# Side-chain recognition between a minibinder and a Nitriliruptoria nucleotidyltransferase

The target is a nucleotidyltransferase from Nitriliruptoria, or possibly one domain of it: MPIPPFDENGNLPPGRHGASVDEVRDALVGRFPTSTTRAAIFRYWHDHRLALEELVDVHCQWLAGSFASDKTDPADADVVTVLDGPGYDQLPRHRQLIVKSLIAGHYTEDFWKCDAYPVLAYPEDRPGHSQFRIAVQRWEDYFGHDRDGNQCGFVEVDDA

The starting design is a helical minibinder of 92 residues: EEDEEDREKKRKRAKRRRESFFRFFRHAIRDIKDDYDKEVIKEVAKELVKIYRKIIRKYEPDDPEEFEKYWKDFLKFYAEELDDDDDFFRRR

A model of the two together, with the target as the first chain:
């Protein structure tokens, strides 16, 4: 089952919930027919993903925050994008700078409706692997709890 | 009246988004201009405009041809400012 119903706290059940882009649309936009913000957030998030994929391979993304909750009108989505680390390292410098500017946290939010952050993924035999594992654990802990400290879930999207 | 009000809201939103991009663009280029040569800066600027223009065009303009001309003129202006030793991007 892709994205499950929200619990009594308005959260996804604990865990990382795998979903396709279409399943995100159905669950996080389609289930909110009165929302005035969710359709735009989805469209800009998806365009943002596609813009990044023109520059570097994207392994997956995590969607969290109020967009991944039962809130009717979230202002944005919290997004972590897991990029192919070796591919990023091989980009010409101007493309690396463009990727960084597209994933600048709160600064990215105004235009793209995404509070967007990067993680560079490296295989076990590469120098960046240990920092990659630490970043994954840190984001999983952060996205796995709401503001009150309750455990909650978030969405993992593997495709475009 | 309601159609006119809706069109005005769309124009204001599009203008705000273009202004948001211009402020972002100037700061992004200023942050790198002293660290990289002009060819890198020109490529970053050109590709940033291309990416953001594509998104803005997709959702907001009524006249795509006029929109494309507007952004082509922006890129030409930017290239001229970099080649003329103009202080356009200096901090204020």
């Amino acid at each position: 089952m892709p994205i499950p119903p929200f619990d009594e706290n308005g959260n996804l059940p604990p865990g990382r919930h795998g979903a396709s882009v279409d399943e995100v649309r159905d669950a996080l936009v389609g289930r909110f027919p009165t929302s005035t913000t969710r359709a735009a957030i989805f469209r800009y998030w998806h365009d943002h993903r596609l813009a990044l994929e023109e520059l570097v391979d994207v392994h997956c993304q995590w969607l969290a925050g109020s967009f991944a909750s039962d809130k009717t009108d979230p202002a944005d989505a919290d997004v972590v994008t897991v990029l192919d680390g070796p591919g990023y390292d091989q980009l010409p410098r101007h493309r690396q700078l463009i990727v960084k500017s597209l994933i600048a946290g709160h600064y990215t939010e105004d235009f793209w409706k995404c509070d967007a952050y990067p993680v560079l993924a490296y295989p076990e035999d590469r120098p960046g692997h240990s920092q990659f594992r630490i970043a994954v654990q840190r984001w999983e802990d952060y996205f796995g709890h709401d503001r009150d400290g309750n455990q909650c879930g978030f969405v993992e999207v593997d495709d475009a | 009246e309601e159609d006119e009000e809706d069109r005005e809201k769309k124009r204001k939103r599009a203008k705000r988004r273009r202004e948001s991009f211009f402020r972002f663009f100037r700061h992004a280029i200023r942050d790198i201009k002293d660290d990289y040569d002009k060819e890198v800066i020109k490529e970053v600027a050109k590709e940033l405009v291309k990416i953001y223009r594509k998104i803005i065009r997709k959702y907001e303009p009524d006249d795509p041809e006029e929109f494309e001309k507007y952004w082509k003129d922006f890129l030409k202006f930017y290239a001229e400012e970099l080649d003329d030793d103009d202080d356009f991007f200096r901090r204020r």

The site combines nonpolar and aromatic target residues, including Y44, L97, I98, L102, Y107, F111 and W112, with polar H94 and S101 and the acids D47, E54 and D110. The binder meets it with its first two helices and their connecting loop.

All structures and binding effects here are computed predictions, not measurements. Each variant is made from, and compared with, the best design so far, called the parent.

## R to Y at position 23 and K to R at position 58

This mutant is expected to bind less avidly than the parent. In helix 1, Y23 reaches target Y107, where the arginine had no steady partner. In helix 2, R58 keeps the salt bridge to target D47. However, the binder shifts and its Y52 leaves target L102, which may outweigh the added contact. Neither mutation is kept.

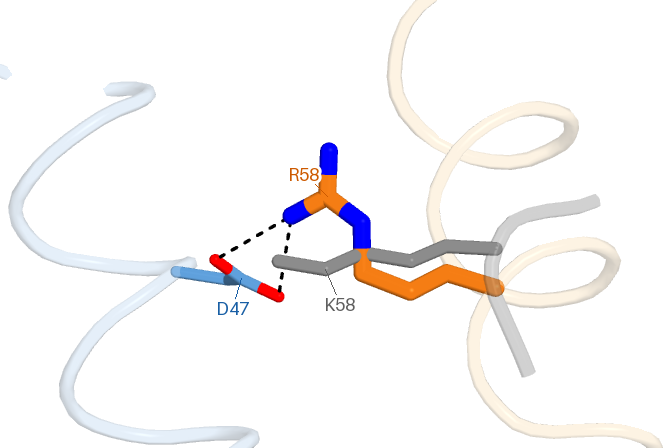
K to R at position 58 beside target D47, with the old side chain gray, the new one orange and the target blue. These views use one predicted model apiece and draw its polar contacts as dashes; the discussion ignores those that don't recur across predictions.

## V to Y at position 44 and I to Y at position 51

The prediction for these helix 2 mutations is a loss in affinity. Binder position 44 trades target H94 for I98 while keeping L97, and position 51 leaves target W112 for E54, L55 and I98. The rings may fit less well than compact aliphatic groups, and the parent stands.

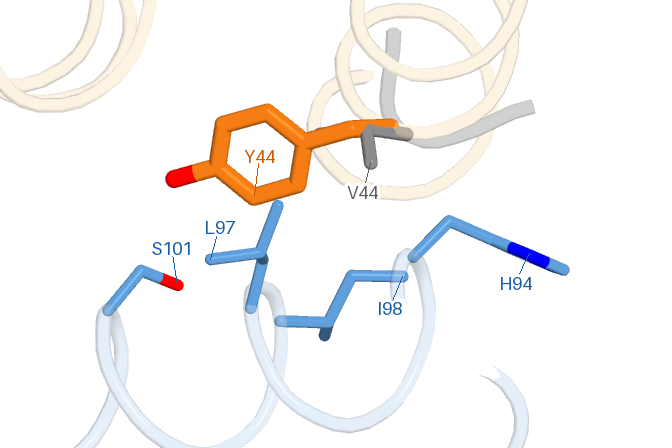
V to Y at binder position 44, with target H94, L97, I98 and S101.

## Y to Q at position 52

Predicted binding drops. In helix 2, Y52 lies against target L102, F111 and W112 and hydrogen bonds to W112, whereas glutamine retains only F111. New contacts elsewhere apparently cannot replace an aromatic ring in this hydrophobic cluster, so the tyrosine stays.

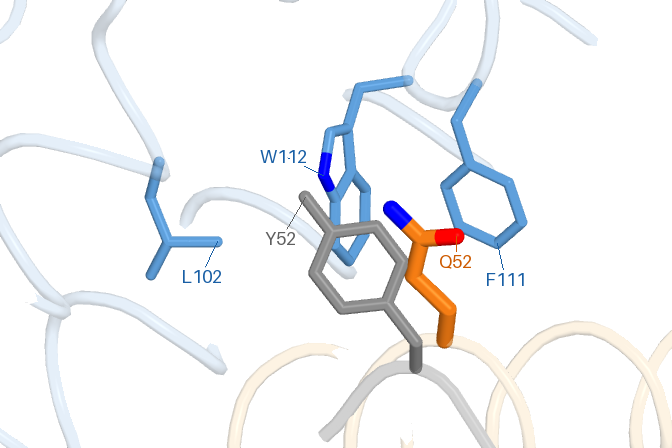
Y to Q at position 52, with target L102, F111 and W112.

## S to D at position 20 and V to L at position 40

The double mutant is modelled to hold the target less tightly. Binder S20 hydrogen bonds to target D110, while aspartate rests on F111 instead. L40 extends the valine's contact with target H94 to R93 and L97, but binder I51 loses target W112, and binder Y52 loses L102 and its hydrogen bond to W112. Repulsion between the new aspartate and target D110 may contribute. Both mutations are discarded.

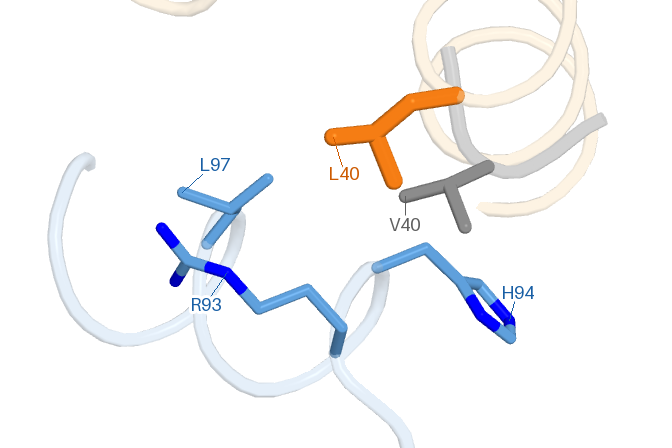
V to L at position 40, with target R93, H94 and L97.

## F to M at position 24 and K to R at position 58

A large loss in affinity is predicted. In the parent, F24 sits against target S101 and Y107, and K58 pairs with target D47. The variant cannot be placed reliably on the target, so its contacts are unknown. Losing a rigid ring is a plausible cost, although R58 may share the blame. The parent is retained.

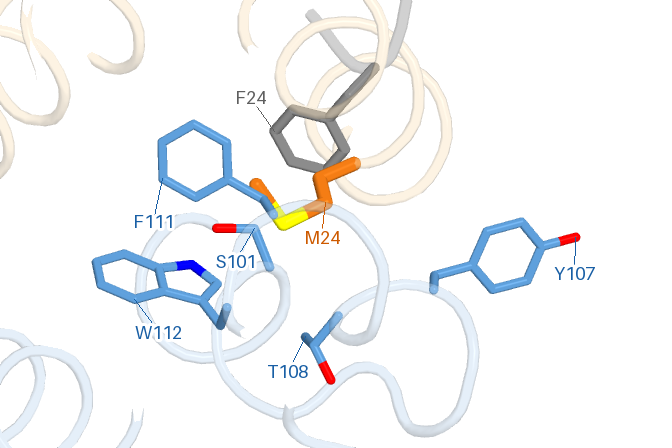
F to M at position 24, with target S101, Y107, T108, F111 and W112.

## S to A at position 20 and V to T at position 40

Computed binding rises. A20 gives up the hydrogen bond to target D110 and settles against F111. T40 only grazes target H94 and L97, and binder I51 loses target W112. Alanine favors helices and offers F111 a nonpolar surface without the charge of the earlier aspartate. That may explain the gain, but the threonine's share cannot be separated. This variant becomes the parent.

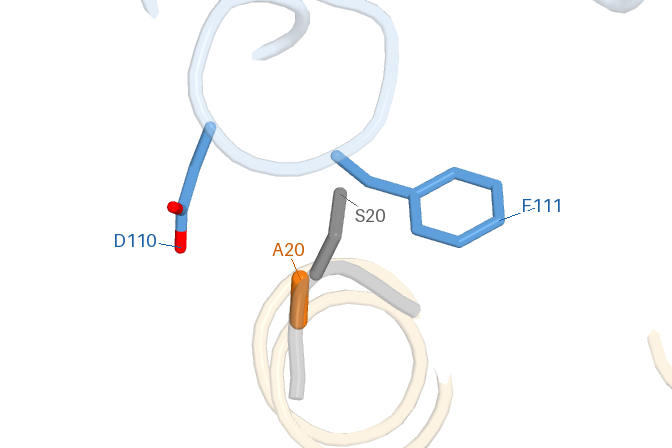
S to A at position 20 near target D110 and F111, with the old binder laid onto the new pose.

## F to W at position 24

This mutant is expected to bind more avidly than the parent, in which F24 now touches target S101 and W112. Tryptophan keeps both, reaches L102 and T108, and hydrogen bonds to the S101 backbone. The indole probably succeeds by combining a broader face with an NH donor.

Elsewhere, binder I51 regains target W112, and binder R17 adds a hydrogen bond to the target D110 backbone while nearing the like charge of K113. Some contacts lapse, including the salt bridge from binder E47 to target R95. W24 is carried forward.

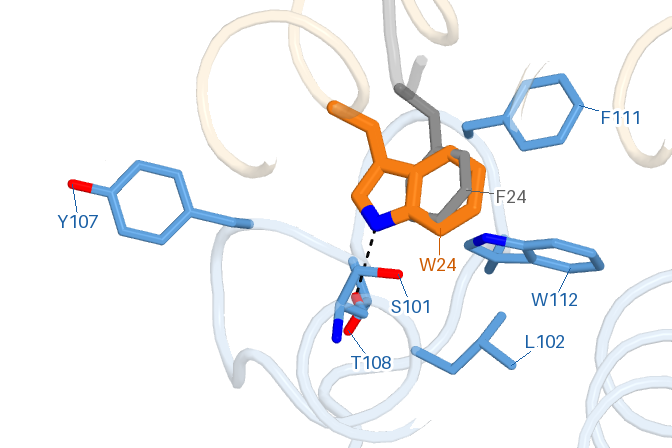
F to W at position 24, with target S101, L102, Y107, T108, F111 and W112.

## A to N at position 28

The calculation points to lower affinity. A28, in helix 1, just brushes target S101, and asparagine makes fuller contact. Enclosing an amide without a hydrogen bond to the target may cost more than that contact returns. Alanine stays.

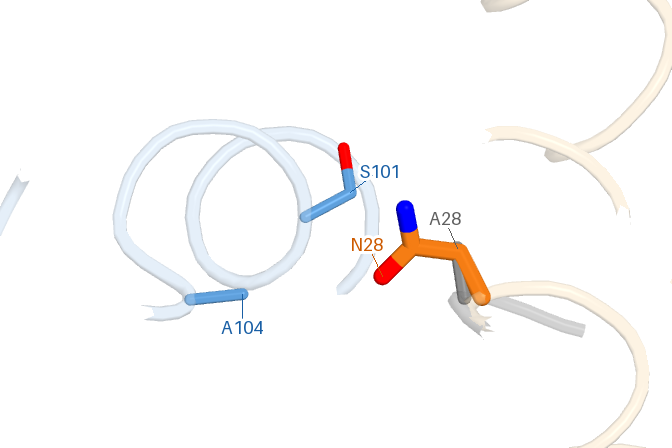
A to N at position 28, with target S101 and A104.

## W to Y at position 24 and D to E at position 73

Modelled binding falls. Y24 preserves the hydrogen bond to the target S101 backbone and adds others to S101 and W112, but exchanges L102 and T108 for F111. Binder R17 loses its bond to the target D110 backbone. Position 73, in helix 3, has no lasting target contact with either acid. The result suggests that the indole's shape matters more than extra hydrogen bonds, and neither mutation is kept.

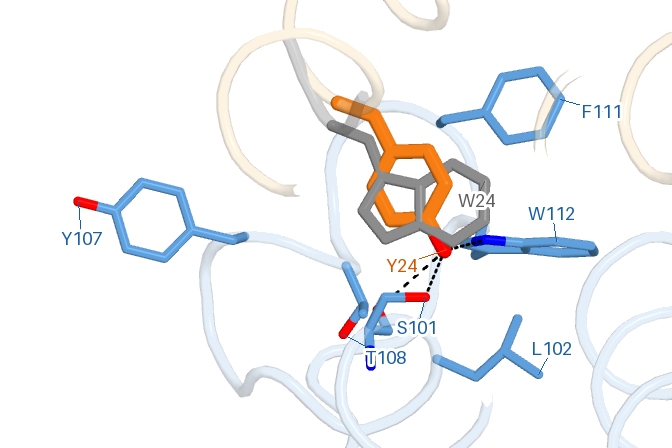
W to Y at position 24, with target S101, L102, Y107, T108, F111 and W112.

## R to Y at position 17 and F to M at position 21

This helix 1 mutant is predicted to bind far less avidly. R17 lies against target Y44 and F111 and hydrogen bonds to Y44 and the backbone of D110 and F111. Tyrosine keeps only the packing against Y44. M21 retains target F111 and adds W112, but binder Y52 and I55 both lose F111, and I55 also loses target Y44. Dismantling the arginine's network is a likely cause, though it is not tested alone. The parent stands.

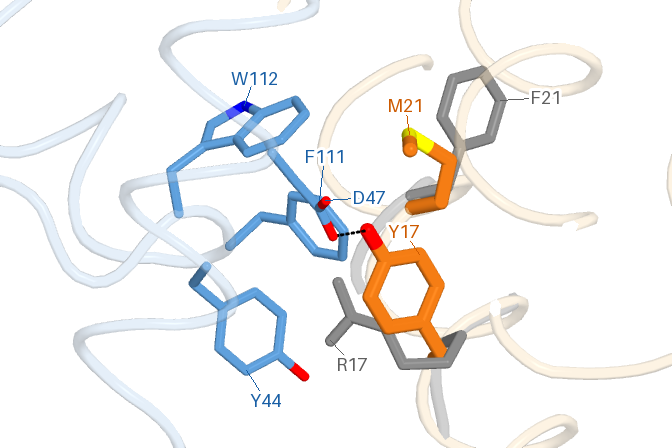
R to Y at position 17 and F to M at position 21 near target Y44, D47, F111 and W112, with the old binder laid onto the new pose.

## A to E at position 20 and K to R at position 54

The expected result is a steep loss in affinity. The parent's A20 touches target D110 and F111, and its K54 forms a salt bridge with target E54. No trustworthy arrangement emerges for the variant. As with aspartate, an acid near target D110 may be repelled, but a cost from R54 cannot be excluded. Both mutations are dropped.

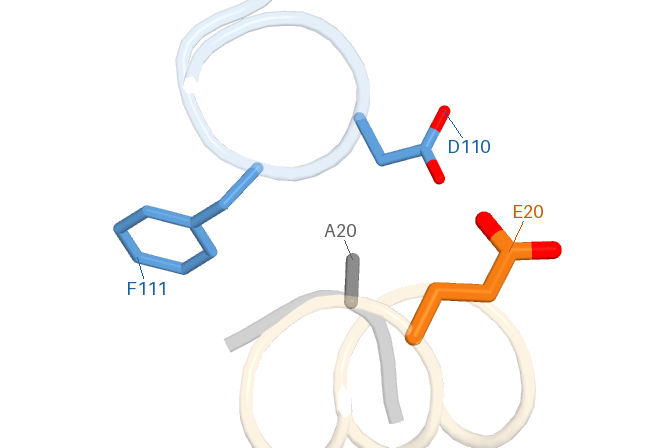
A to E at position 20 near target D110 and F111, with the variant laid onto the parent's pose.

## H to N at position 27

Predicted binding weakens. Both side chains reach from helix 1 to target Y107, but in the variant binder V44 loses target I98 and binder I55 loses target Y44. An imidazole may suit the Y107 ring better than an amide does, and histidine is retained.

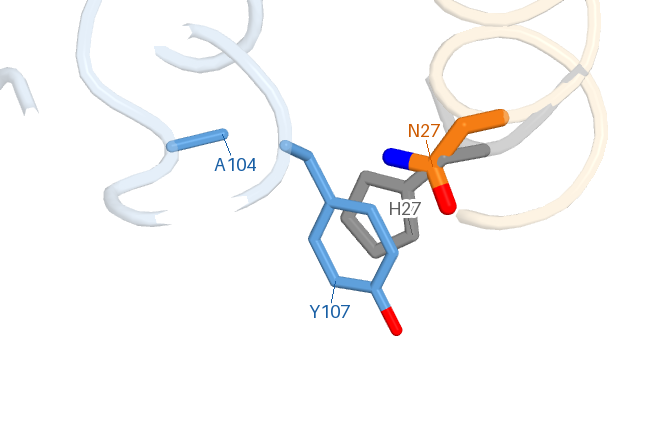
H to N at position 27, with target A104 and Y107.

## F to I at position 21 and H to Q at position 27

This mutant is computed to bind much less tightly. I21 still meets target F111, and Q27 still meets target Y107. Although helix 2 gains contacts, binder R17 loses its hydrogen bonds to the backbone of target D110 and F111. The two original rings may help seat helix 1 against that loop, and both stay.

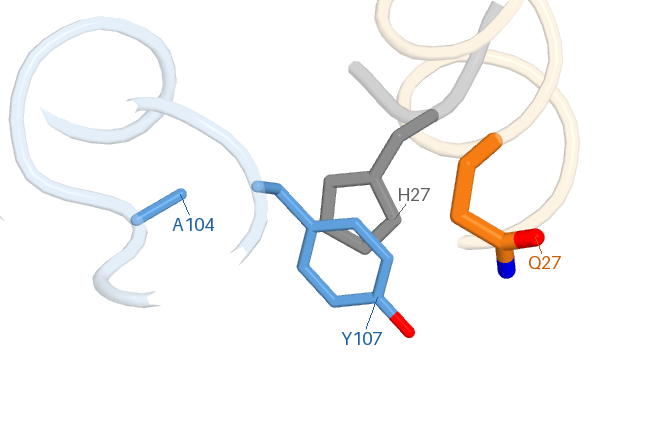
H to Q at position 27, with target A104 and Y107.

## E to F at position 43

The forecast is a loss in affinity. Either residue at this helix 2 position lies against target H94, so the ring finds no new partner. Binder R17 loses its bond to the target D110 backbone, and binder I55 loses target Y44, suggesting that the added bulk disturbs distant contacts. Glutamate is kept.

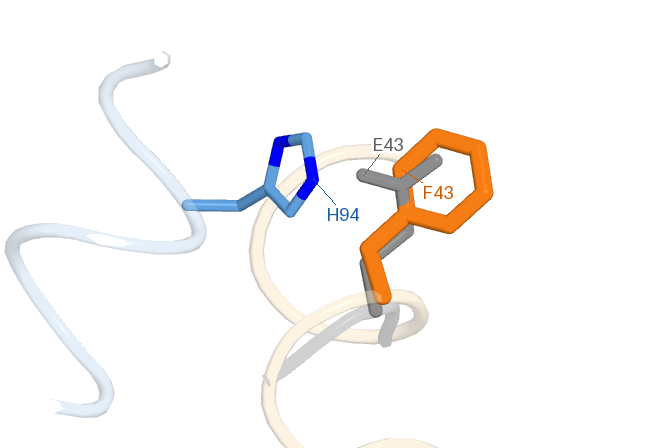
E to F at position 43, with target H94.

## R to K at position 26 and P to K at position 64

Modelled binding strengthens. Neither position 26 in helix 1 nor position 64 in helix 3 touches the target consistently, before or after, so the contacts do not explain the gain. An effect on the binder's own fold is possible. Both mutations are kept.

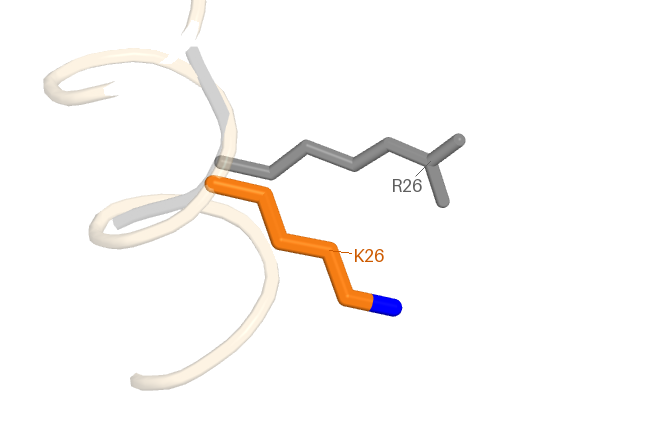
R to K at position 26, with no target residue close enough to draw.

## The resulting design

The best design carries S to A at position 20, F to W at 24, R to K at 26, V to T at 40 and P to K at 64. It is predicted to bind far better than the starting design, and its interface is modelled with confidence.

Its sequence is: EEDEEDREKKRKRAKRRREAFFRWFKHAIRDIKDDYDKETIKEVAKELVKIYRKIIRKYEPDDKEEFEKYWKDFLKFYAEELDDDDDFFRRR

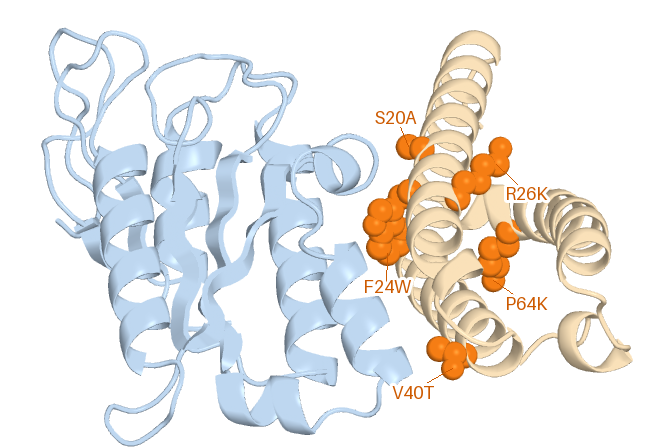
The final complex, with the target pale blue, the binder pale orange and side chains that differ from the start as orange spheres.

## What the target wants from a binder

The predictions favor a binder that surrounds target F111 and W112 with nonpolar surface while hydrogen bonding to nearby backbone. On helix 1, this means arginine at 17, a small uncharged residue at 20, phenylalanine at 21 and histidine at 27. Tryptophan at 24 is the only improvement traced to a single mutation.

On helix 2, the favored design has aromatic Y52, compact residues at 40, 44 and 51, and glutamate at 43. Its K54 and K58 pair with target E54 and D47, while its I55 and Y59, which are never varied, cover target Y44 and D47.

The predictions disfavor the amides tried at binder positions 27, 28 and 52, and phenylalanine at 43. With less certainty, because the mutations come in pairs, they also disfavor acids at 20, tyrosines at 44 and 51, smaller substitutes for tryptophan at 24, and the loss of arginine at 17.